# Tuning a nanobody against a bacterial DUF861 domain-containing protein

Target, a bacterial DUF861 domain-containing protein: MRATRDELPILFGAEPATVRGADWEGLRAMIVSLPAGTDLAPVLKGLPNDLCPCPHWGYVLKGRIRVTYAEGEEILRAGDLFYLPPGHTPLVEEDVEFVEFSRPAEHQAVLDVVERNVAAAGAA

Starting nanobody, numbered sequentially along its chain: QVQLQESGGGSVQAGGSLRLSCVASGSTDSPFIMDWYRQAPGKQRELVAGIFYSRKANYGDFVKGRFTISRDNAKNTVYLQMDSLKPEDTAVYYCAALDFNFPSPGERYWGHGTQVTVSS

All structures were computed, and each binding outcome came from assessing a predicted interface rather than from measurement.

## Mutant 1

The starting nanobody, the first template, received alanine in place of Phe32 (CDR1) and tryptophan in place of Phe100 (CDR3). Phe32 had touched target Phe12, Gly13 and Val118, and Phe100 the target's loop residues Gly13, Ala14 and Ala17.

Predicted affinity fell, and the template was kept. No reliable pose emerged, but alanine may have left a hydrophobic gap, or tryptophan may have crowded the loop.

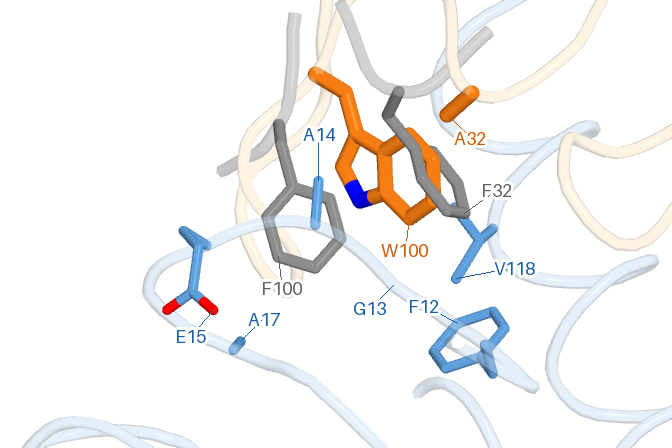
Ala32 and Trp100 (orange) replace phenylalanines (gray) near target Phe12, Gly13, Ala14 and Val118 (blue). Dashes in these pictures mark polar contacts in a single prediction; a bond that most other predictions lack is treated as absent in the text.

## Mutant 2

Phenylalanine went in place of Tyr53 (CDR2), which lay against target Ile10 and Ala14, and isoleucine in place of Leu98 (CDR3), which met target Gly122.

This mutant ranked lower and could not be placed confidently. Either the missing hydroxyl or isoleucine's branching near the backbone could have been responsible.

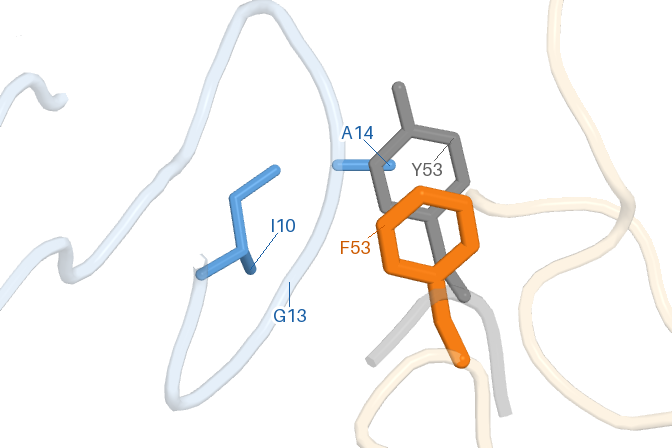
Phenylalanine in place of Tyr53, beside target Ile10, Gly13 and Ala14.

## Mutant 3

Glycine in place of Tyr53 removed the ring beside target Ile10 and Ala14. Tryptophan in place of Phe102 enlarged a CDR3 residue nestled among target Phe12, Thr38, Leu40, Val43 and Val118.

Predicted binding was weaker, with no dependable pose. The largely hydrophobic pocket may have been too tight for tryptophan, or glycine may have loosened CDR2.

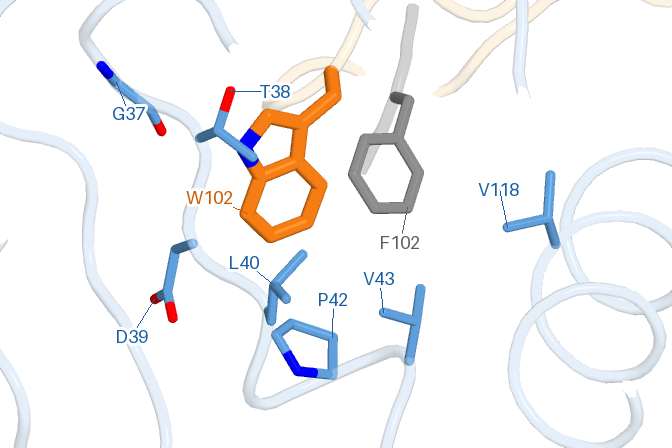
Tryptophan in place of Phe102, overlaid on the template's pose near target Leu40, Val43 and Val118.

## Mutant 4

This mutant carried isoleucine in place of Pro31, a CDR1 residue without steady target contact, and tyrosine in place of Phe52, which leaned from CDR2 on Glu115 of a target helix.

Predicted affinity rose sharply, and the mutant became the template. Ile31 made no steady contact and Tyr52 still met Glu115, while binder Ser30 gained a hydrogen bond to the target's Glu15 backbone. Removing proline may have let CDR1 adjust, and a hydroxyl plausibly suited the nearby glutamate, but neither substitution was tested alone.

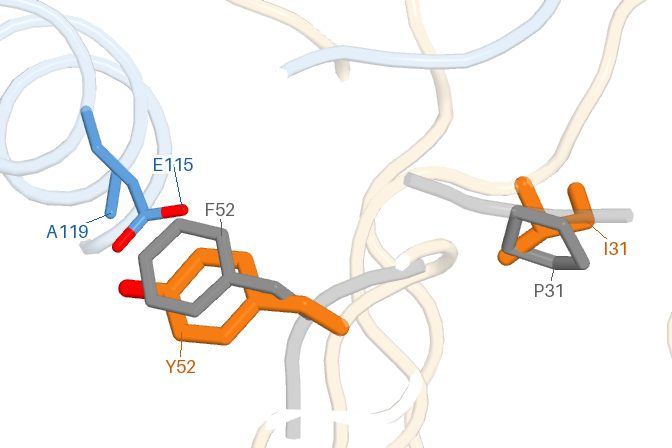
Tyrosine in place of Phe52 and isoleucine in place of Pro31, with target Glu115 and Ala119.

## Mutant 5

Isoleucine was put in place of Leu98, next to target Gly122, and leucine in place of Phe100, which covered target Gly13, Ala14 and Ala17.

The predicted effect was negative. Ile98 met target Ala119, and Leu100 shifted to target Phe12, Gly13 and Val118. Binder Phe102 lost target Ala17 and Val118, and binder Pro103 lost target Thr38, suggesting that CDR3 had settled less snugly.

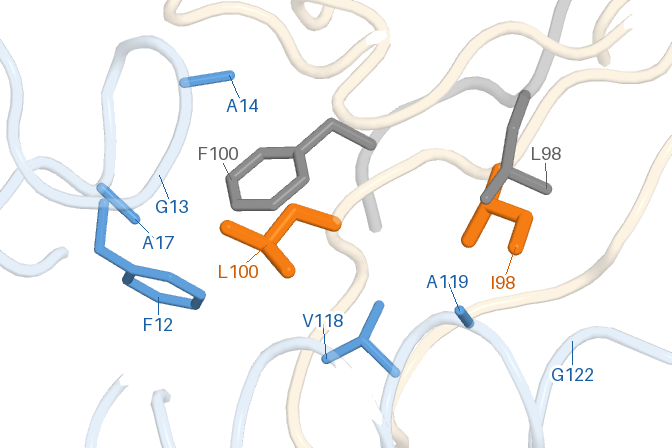
Leucine in place of Phe100 and isoleucine in place of Leu98, near target Phe12, Val118 and Ala119.

## Mutant 6

Leucine stood in place of Phe32, which touched target Phe12, Gly13 and Val118, and glutamate in place of Tyr52, the neighbor of target Glu115.

Predicted binding was far weaker. Without a trustworthy pose, repulsion between the glutamates and loss of aromatic packing remained only plausible explanations.

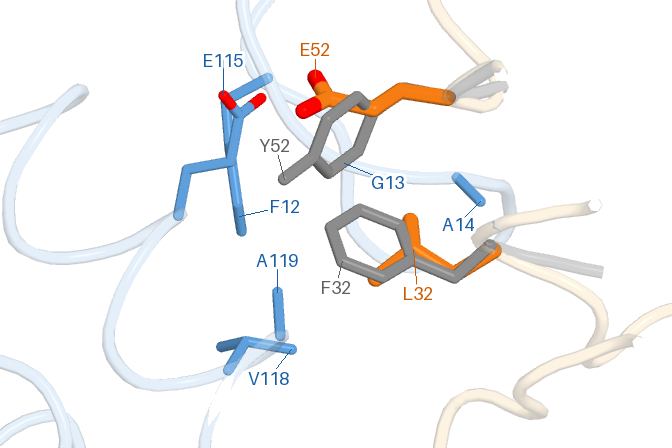
Leucine in place of Phe32 and glutamate in place of Tyr52, overlaid on the template's pose near target Phe12 and Glu115.

## Mutant 7

CDR2 took isoleucine in place of Tyr52, beside target Glu115, and valine in place of Tyr53, which by now touched target Ile10, Ala14 and Glu15.

The mutant ranked far lower, and its placement was uncertain. Shorter, branched side chains probably could not span the surfaces the rings had covered.

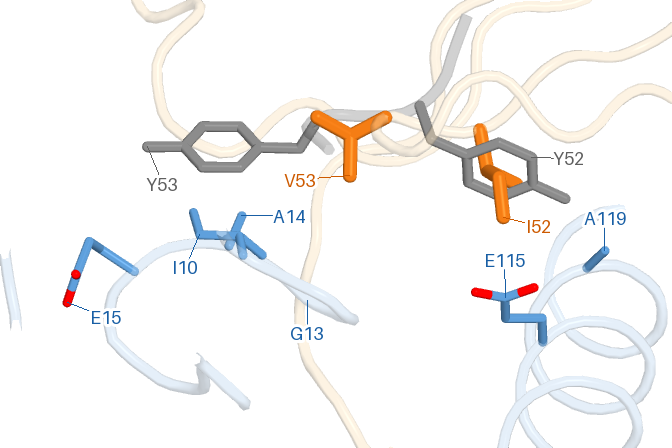
Isoleucine in place of Tyr52 and valine in place of Tyr53, with target Ile10, Ala14 and Glu115.

## Mutant 8

Tryptophan in place of Ser54 added bulk beside target Ile10, as did phenylalanine in place of Leu98 beside target Gly122.

Predicted affinity fell steeply. No convincing complex was modelled, perhaps because one or both sites lacked room for a ring.

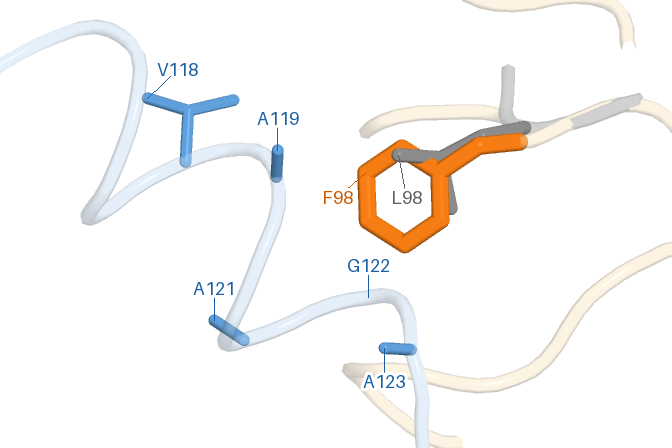
Phenylalanine in place of Leu98, overlaid on the template's pose near target Ala119 and Gly122.

## Mutant 9

Threonine went in place of Tyr53, which rested against target Ile10, Ala14 and Glu15, and asparagine in place of Arg108 (CDR3), which grazed target Gly122 and Ala123.

Predicted binding weakened. Thr53 kept Ile10 and hydrogen-bonded to the target backbone at Gly13, as Asn108 did at Gly122. However, binder Ser30 lost its bond to target Glu15, and binder Phe102 lost target Phe12. The new polar contacts apparently did not repay these losses.

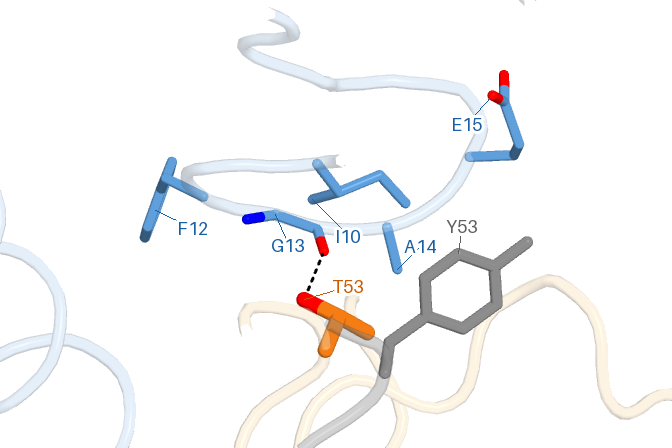
Threonine in place of Tyr53, near target Ile10, Gly13 and Glu15.

## Mutant 10

Valine was placed at two sites: in place of Ile33 (CDR1), against target Ala119, and in place of Phe100, against target Gly13, Ala14 and Ala17.

The predicted effect was strongly negative, and the pose was unresolved. Both substitutions shortened hydrophobic side chains, which may have opened gaps.

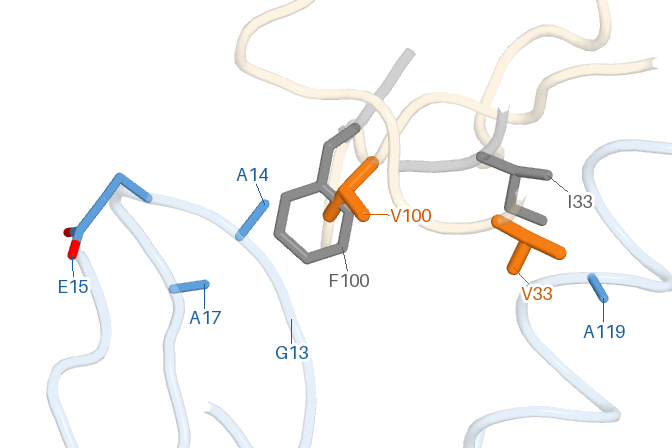
Valines in place of Ile33 and Phe100, with target Gly13, Ala14, Ala17 and Ala119.

## Mutant 11

Serine in place of Asp29 changed a CDR1 residue lacking steady target contact. Lysine in place of Arg108 changed one that only brushed target Gly122 and Ala123.

Predicted binding was stronger, making this the template. Lys108 settled against Gly122, binder Leu98 lost that contact, and Ser29 found no steady partner. Lysine may have fitted the helix end better, or removing a negative charge may have helped near an acidic target site.

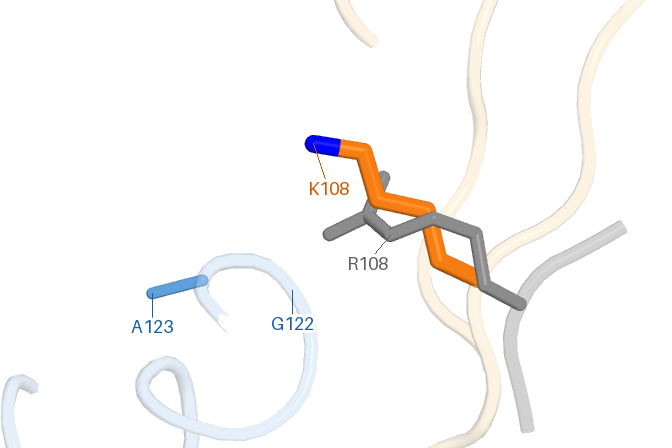
Lysine in place of Arg108, beside target Gly122 and Ala123.

## Mutant 12

CDR2 received glutamine in place of Arg55 and threonine in place of Ala57. Neither old residue had touched the target consistently.

The mutant ranked higher and became the template. The new residues made no steady contacts either, so the contacts did not explain the gain.

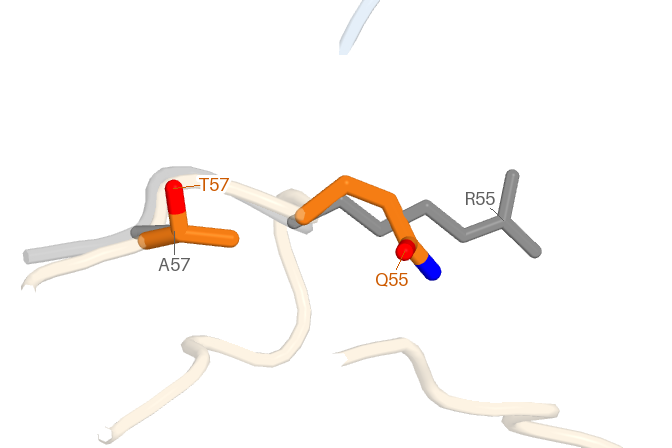
Glutamine in place of Arg55 and threonine in place of Ala57, with no target residue close enough to draw.

## Mutant 13

Tyrosine in place of Phe32 added a hydroxyl near target Phe12, Gly13 and Val118. Alanine in place of Pro103 trimmed a CDR3 residue lying against target Thr38 and Asp39.

Predicted affinity fell markedly. Tyr32 kept the same partners, Ala103 only skimmed target Gly37 and Thr38, and binder Phe100 lost target Gly13. Burying a hydroxyl may have been costly, or CDR3 may have needed proline's rigidity and packing.

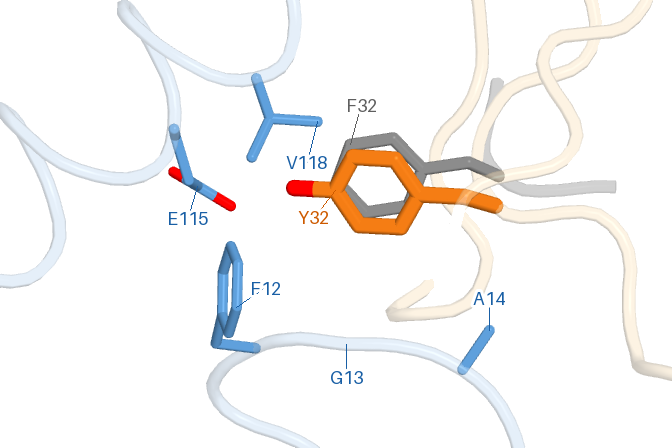
Tyrosine in place of Phe32, near target Phe12, Gly13 and Val118.

## Mutant 14

CDR3 took lysine in place of Asp99, which had no steady target partner, and glycine in place of Pro105, which touched target Ala121.

This pair ranked lower. Neither new residue engaged the target steadily, and binder Phe100 lost target Gly13 and Ala14, although CDR1 gained contacts. Added flexibility or the reversed charge may have unsettled CDR3.

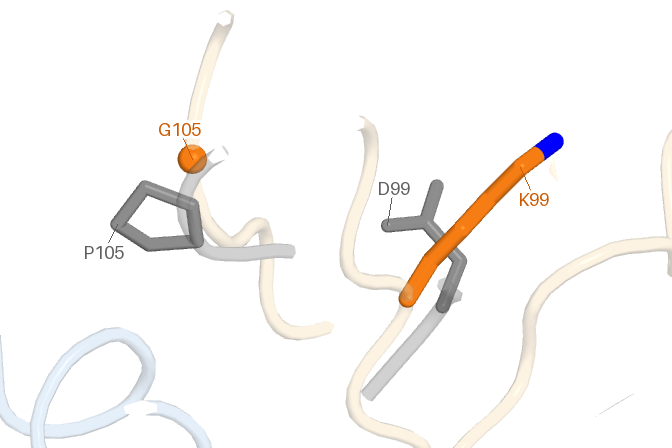
Lysine in place of Asp99 and glycine in place of Pro105, with the template overlaid on the new pose and no target residue near enough to draw.

## Mutant 15

Asparagine went in place of Ser30, which hydrogen-bonded to the target's Glu15 backbone, and tyrosine in place of Phe100, which touched target Phe12, Gly13, Ala14 and Ala17.

The predicted effect was negative. Asn30 kept the bond, while Tyr100 gained one to the Ala17 backbone but lost Phe12. Hydrophobic contact may have been worth more than the added bond, though asparagine could also have contributed.

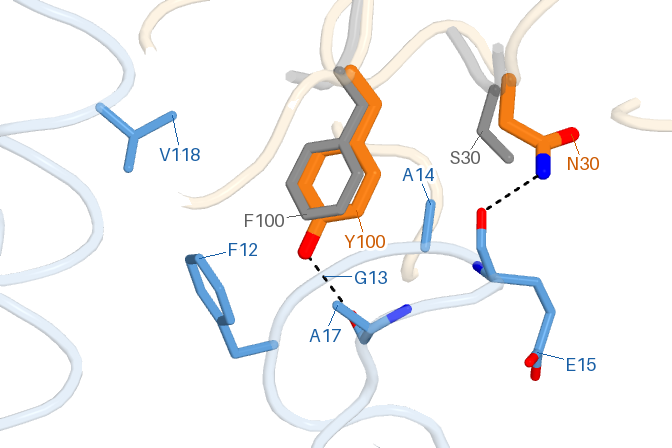
Tyrosine in place of Phe100 and asparagine in place of Ser30, near target Phe12, Glu15 and Ala17.

## The resulting design and its lessons

Mutant 12 was the best overall, ranking far higher than the start, with a confidently predicted interface. It carried the substituted residues Ser29, Ile31, Tyr52, Gln55, Thr57 and Lys108.

Final sequence: QVQLQESGGGSVQAGGSLRLSCVASGSTSSIFIMDWYRQAPGKQRELVAGIYYSQKTNYGDFVKGRFTISRDNAKNTVYLQMDSLKPEDTAVYYCAALDFNFPSPGEKYWGHGTQVTVSS

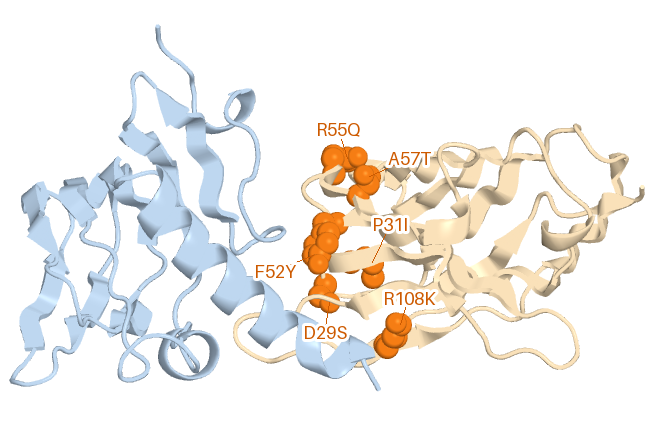
The final complex, with the target pale blue, the binder pale orange and side chains differing from the start as orange spheres.

The predictions favored a hydrophobic center of binder phenylalanines at 32, 100 and 102, gathered around target Phe12, with Phe102 also reaching target Leu40, Val43, Val114 and Val118. Binder Pro103 lay against target Thr38 and Asp39, while binder Leu98, Pro105 and Lys108 followed the target helix at Ala119, Ala121 and Gly122.

Around this center, they favored side chains with polar groups. Binder Tyr52 hydrogen-bonded to target Glu115, and binder Lys56 formed a salt bridge with it. Binder Tyr53 and the small Ser54 covered target Ile10, and binder Ser30 bonded to the target's Glu15 backbone.

Because substitutions came in pairs, lessons about single positions remained inferences. Still, the predictions argued against resizing or hydroxylating the central phenylalanines, replacing the CDR2 tyrosines or CDR3 prolines, adding bulk at binder positions 54 and 98, and placing a negative charge beside target Glu115.